# Side-chain replacements in a minibinder against a MarR-type protein

The target is an HTH marR-type domain-containing protein from *Paenibacillus*.

Target sequence: MLTSRVIEQLEVTLQHVMRKMVHYNKMMDNSFSGSQVSALETILAKQPLKVSELAEELSLSSSAVTLLCDKLIENGYVRRERIQDDRRVVCMLITEQGKEVLEALQCKERDLVAQWLSGIDVHELRGLNETLMKIRDNARKYKN

Starting binder sequence: PKLTKEERREDRRQILRVAHIYFARRMGKQVLALVAAILASGGGPIALRAAAMVIKKYFEIVEEKGRELDEEADQ

All structures and binding outcomes here are computed predictions, with no experimental backing.

## Phe23 to Leu and Ala50 to Leu

Versus the starting design, our first template, this variant is predicted to bind far worse. Binder Phe23 rests against target Asn25, whereas Leu23 only grazes Asp29. On the binder's second helix, Leu50 extends alanine's contact with target Leu10 to Glu11 and Leu14. Meanwhile, binder Tyr22 and Arg26 lose polar contacts, which may outweigh the added packing, though neither replacement can be blamed alone.

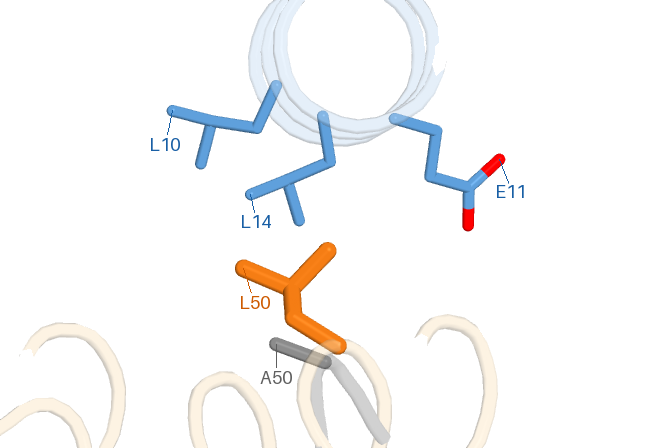
Ala50 to Leu, with the old side chain gray, the new one orange, and target Leu10, Glu11 and Leu14 blue. Dashes in these pictures mark polar contacts in a single prediction; the description keeps to bonds found in a majority of the models.

## Gln30 to Lys

The binder with Lys30 is a much weaker predicted hit than the template. Gln30, on the first helix, touches target Met21, Leu112 and Trp116 and hydrogen-bonds to Asn25 and Trp116. Lysine loses the Trp116 bond but adds contact with target Tyr24 and a salt bridge to Glu109. Placing a charge among such hydrophobic neighbors may cost more than the bridge repays.

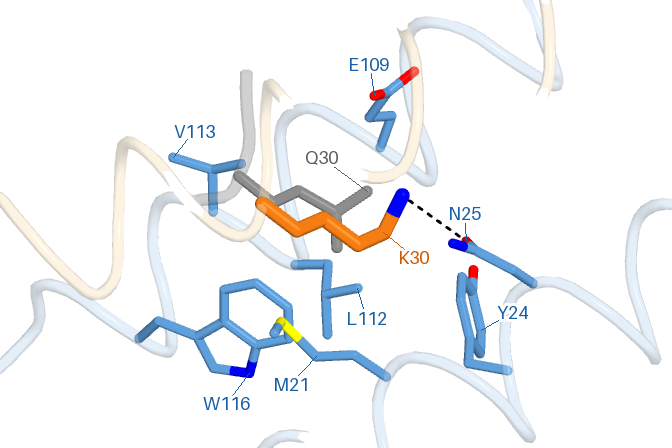
Gln30 to Lys among target Met21, Asn25, Glu109, Leu112 and Trp116.

## Ile15 to Ala and Gln30 to His

The predicted affinity of this variant trails the template's by a wide margin. Alanine removes most of the side chain that meets target Ala64 and Leu67, while histidine puts a polar ring where glutamine bonded to target Asn25 and Trp116. The complex cannot be modelled reliably, so the new contacts are unknown.

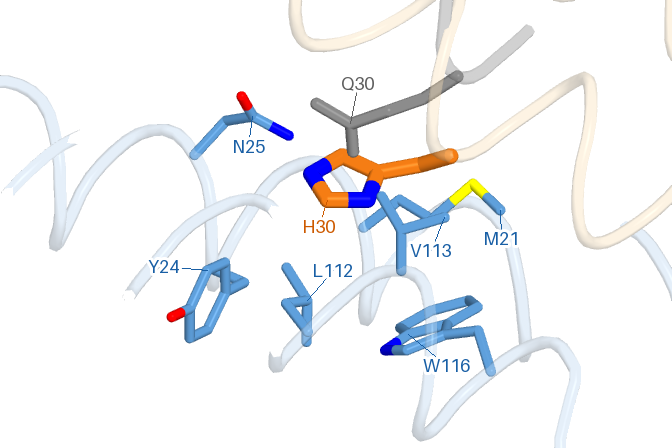
Gln30 to His beside target Met21, Asn25, Leu112 and Trp116.

## Leu3 to Ile and Ile61 to Val

When these replacements are introduced, the modelled complex is about as tight as before, and the template stays. Binder position 3, in a loop, gives up its contact with target Ser63. On the second helix, the shorter Val61 keeps target Val22 but loses Met18. Both lost contacts appear dispensable here.

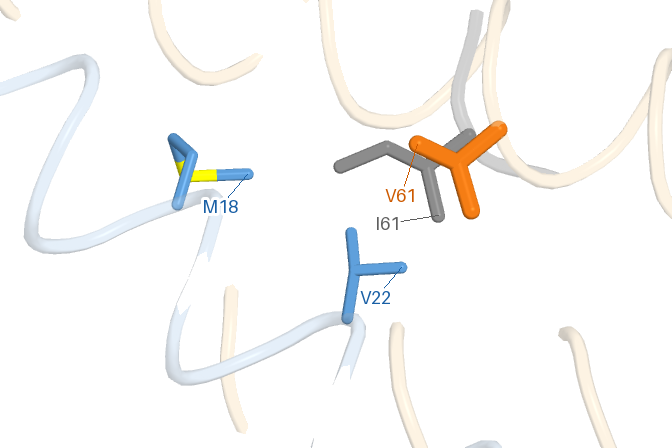
Ile61 to Val beside target Met18 and Val22.

## Ala19 to Asn and Arg26 to His

Predicted binding after these first-helix replacements is greatly reduced. Asn19 turns alanine's packing against target Gly34 and Ser35 into hydrogen bonds. Binder Arg26 hydrogen-bonds to target Asn25, lies against Met28 and Glu109, and pairs with Asp29, whereas histidine engages only Glu109. Losing that network is a plausible cause, although Asn19 may contribute.

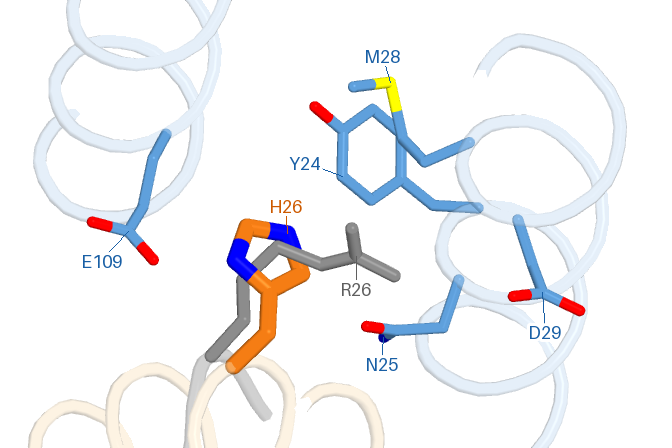
Arg26 to His with target Asn25, Met28, Asp29 and Glu109.

## Gln14 to Gly and Val18 to Ala

If both first-helix side chains are shortened, the predicted verdict is impaired binding. Gly14 loses glutamine's hydrogen bonds to target Ser61 and only brushes Leu60. Ala18 keeps target Ser35 but cannot reach Leu58 and Leu60 as valine does. Either loss could matter, and glycine also tends to destabilize helices.

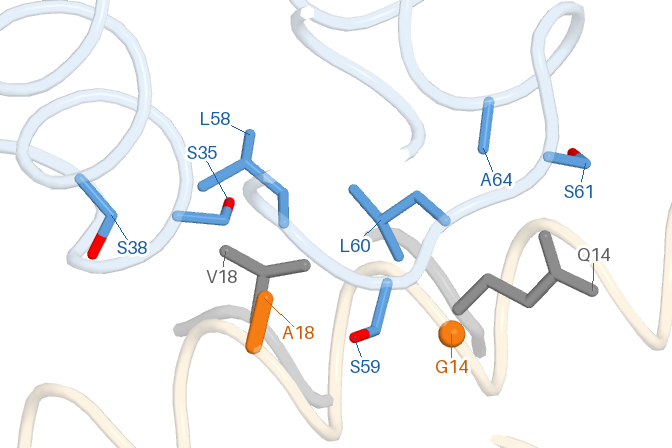
Gln14 to Gly and Val18 to Ala near target Ser35, Leu58, Leu60 and Ser61.

## Arg26 to Tyr and Lys65 to Gly

Versus the template, this variant is expected to bind far worse. Binder Arg26 and Lys65, one on each helix, both form salt bridges with target Asp29, and neither replacement carries a charge. Losing those bridges and arginine's bonds to target Asn25 could be responsible, but no dependable binding geometry emerges to check this.

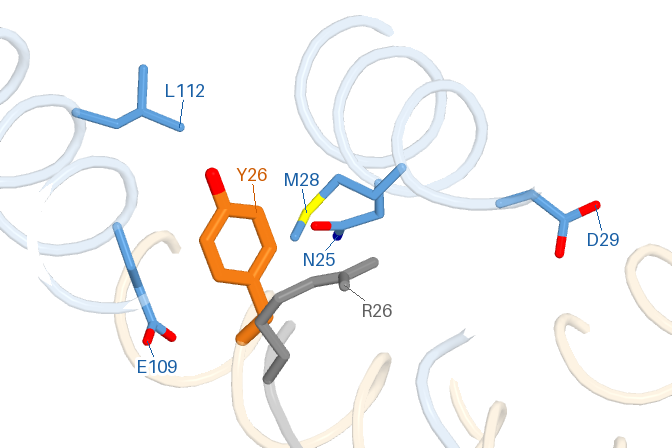
Arg26 to Tyr near target Asn25, Met28, Asp29 and Glu109.

## Val18 to Gln

The binder with Gln18 is a far weaker hit than the template in the predictions. Glutamine retains valine's contact with target Ser35 but loses Leu58 and Leu60, and binder Tyr22 and Gln30 each lose a hydrogen bond. A polar amide probably suits this leucine patch less well than a compact hydrophobic group.

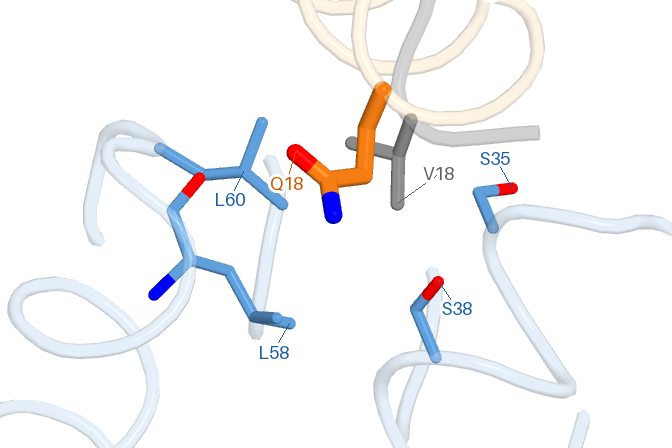
Val18 to Gln beside target Ser35, Leu58 and Leu60.

## Gln14 to Ile and Val54 to Ile

The computed affinity of this pair falls far below the template's. Ile14 lacks the amide that bonds to target Ser61, and Ile54 adds bulk where the second helix meets target Leu14 and Met18. The binder's placement becomes uncertain, so lost bonding and crowding both remain guesses.

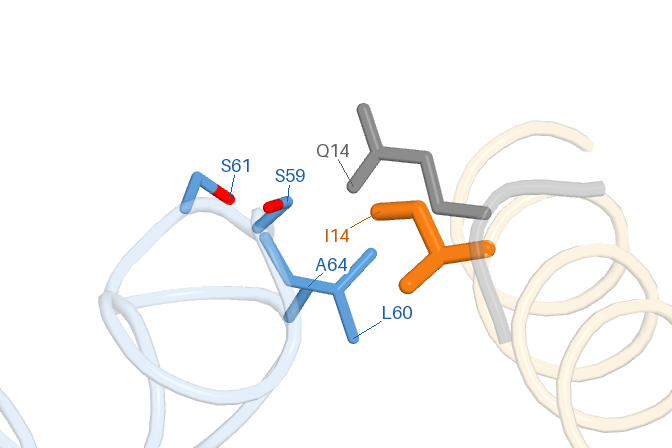
Gln14 to Ile near target Ser59, Leu60, Ser61 and Ala64.

## Ala19 to Lys and Lys65 to Arg

When these replacements are introduced, the predicted complex is tighter, and the variant becomes the template. Lys19 leaves alanine's partners, target Gly34 and Ser35, to touch Asp29. Arg65 preserves the salt bridge to target Asp29 and adds packing against Lys26, despite their like charges. Binder Arg26 also gains a bridge to target Glu109. More positive charge around Asp29 may help, but the credit belongs to the pair.

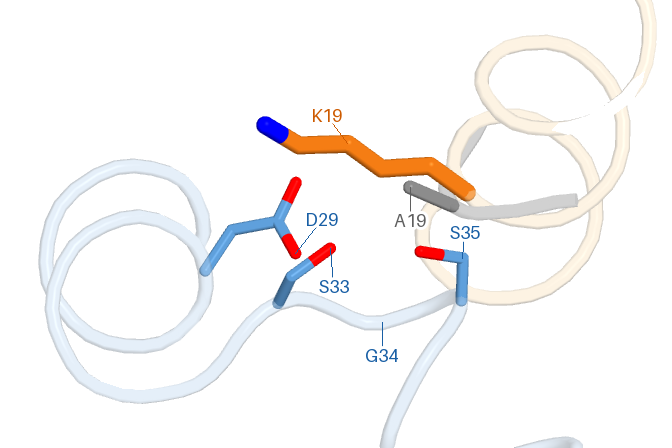
Ala19 to Lys with target Asp29, Ser33, Gly34 and Ser35.

## Tyr22 to Asn and Phe23 to Tyr

Predicted binding after these first-helix replacements drops sharply from that of the new template. Binder Tyr22 covers target Gly34 and Val37 and hydrogen-bonds to Glu109, a span probably too long for asparagine. Tyr23 adds a hydroxyl to the ring that meets target Asn25. Without a trustworthy model of the complex, neither new residue's contacts can be assigned.

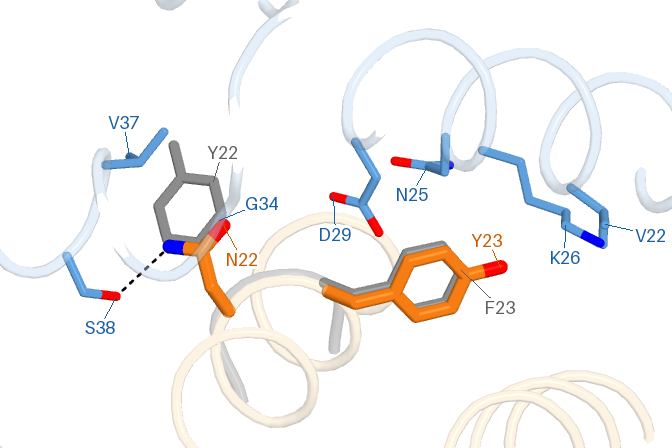
Tyr22 to Asn and Phe23 to Tyr near target Asn25, Asp29, Gly34 and Val37.

## Ala40 to Val and Met53 to Leu

If this pair is introduced, the predicted verdict is essentially no change, and the template is kept. On the first helix, Val40 extends alanine's contact with target Glu124 to Leu125 and Leu128. On the second, Leu53 keeps target Glu11 but loses Leu14. The gain and loss may cancel, or both may matter little.

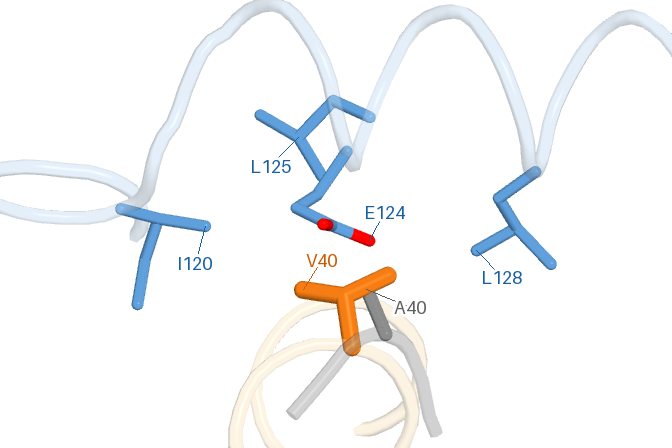
Ala40 to Val beside target Glu124, Leu125 and Leu128.

## Tyr22 to Leu

Versus the template, the Leu22 variant is predicted to bind much worse. Leucine is hydrophobic but lacks both the ring that lies on target Gly34 and Val37 and the hydroxyl that reaches Glu109. No reliable bound arrangement is found, as with the variant containing Asn22, which suggests that tyrosine's shape and reach matter.

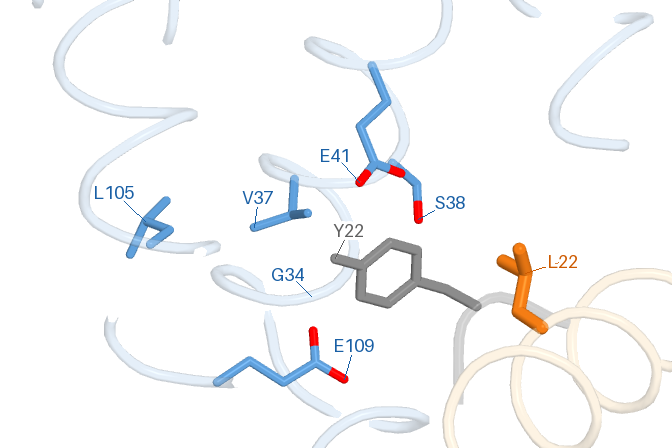
Tyr22 to Leu with target Gly34, Val37 and Glu109.

## Gln30 to Phe

The binder with Phe30 is a stronger predicted hit and becomes the template, retaining Lys19 and Arg65. In the previous template, Gln30 only touches target Met21 and hydrogen-bonds to Asn25. Phenylalanine contacts both, plus Leu112, Val113 and Trp116, while binder Lys19 and Lys29 gain salt bridges to target Asp29 and Glu109, respectively. A nonpolar ring seems to suit this hydrophobic pocket, consistent with the poor showing of the Lys30 and His30 variants.

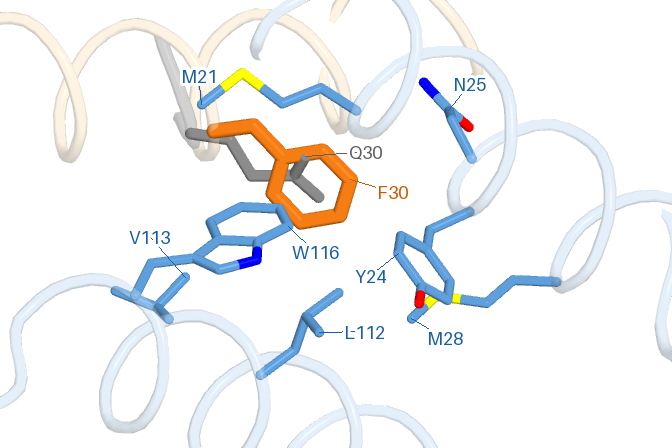
Gln30 to Phe among target Met21, Asn25, Leu112, Val113 and Trp116.

## Arg26 to Lys

The affinity expected with Lys26 falls far short of the template's. Lysine keeps the salt bridge to target Glu109 but loses arginine's hydrogen bonds to Asn25 and its packing against Asn25 and Met28. Charge alone appears insufficient: arginine's longer side chain and flat guanidinium group can serve several partners at once.

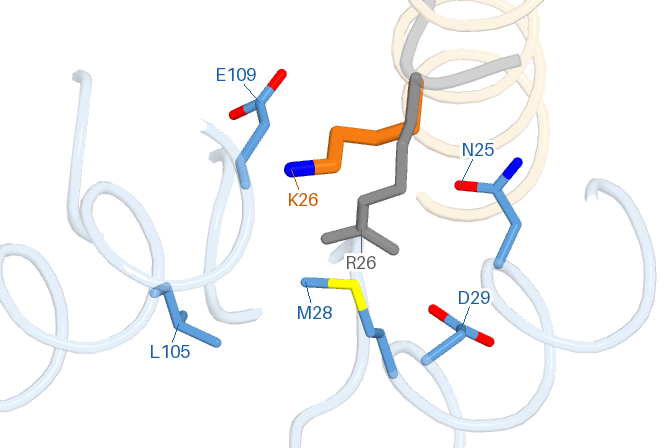
Arg26 to Lys beside target Asn25, Met28, Asp29 and Glu109.

## Lys19 to Asn

When Asn19 is introduced, the predicted complex is weaker, so Lys19 stays. Asparagine trades the salt bridge with target Asp29 for hydrogen bonds to Ser35. Binder Arg65 also loses its bridge to Asp29, although Arg26 gains one. Charge pairing at position 19 seems worth more than the new hydrogen bonds.

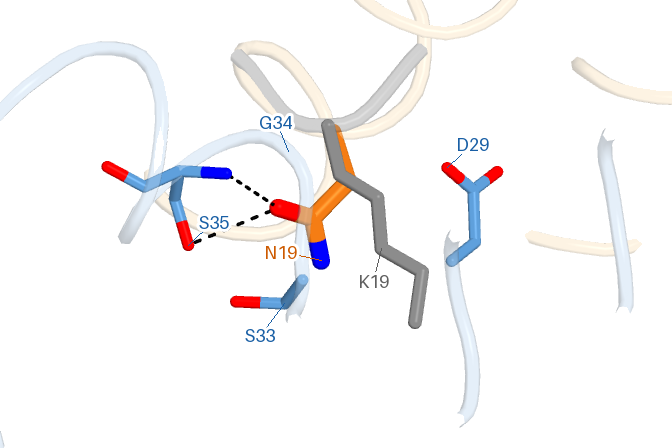
Lys19 to Asn near target Asp29, Gly34 and Ser35.

## The resulting design

The best design carries Ala19 to Lys, Gln30 to Phe and Lys65 to Arg. It is predicted to bind better than the start, with a confidently modelled interface.

Final binder sequence: PKLTKEERREDRRQILRVKHIYFARRMGKFVLALVAAILASGGGPIALRAAAMVIKKYFEIVEERGRELDEEADQ

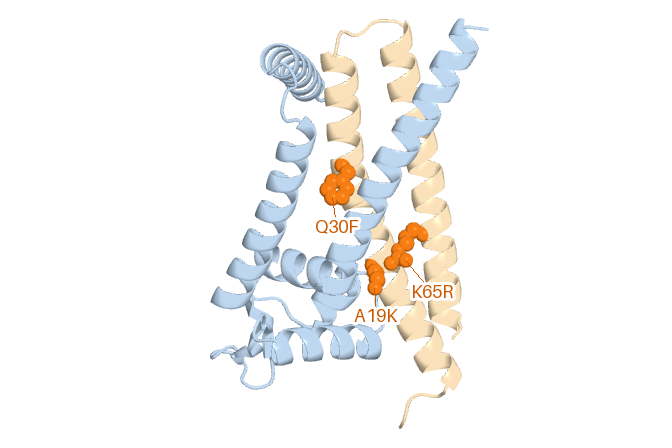
The whole final complex, with the target pale blue, the binder pale orange and the replaced side chains as orange spheres.

## What this target wants from a binder

The predictions favor an interface carried largely by the binder's first helix. Position 30 prefers a nonpolar aromatic ring against target Met21, Leu112, Val113 and Trp116. Position 26 calls for arginine to link target Asn25, Met28 and Glu109. Position 22 favors tyrosine over target Gly34 and Val37, and position 18 a compact hydrophobic residue such as valine beside target Leu60. Basic side chains at binder positions 19 and 65 complement target Asp29.

Conservative replacements at binder positions 3, 40, 53 and 61 appear tolerated in the pairs tried. Binder Gln14, Ile15, Phe23, Ala50 and Val54 change only within unfavorable pairs, so keeping them is prudent, though their individual importance is unresolved.

The predictions argue against placing a charge at position 30, making position 18 polar, removing the ring at 22, or treating lysine as interchangeable with arginine at 26.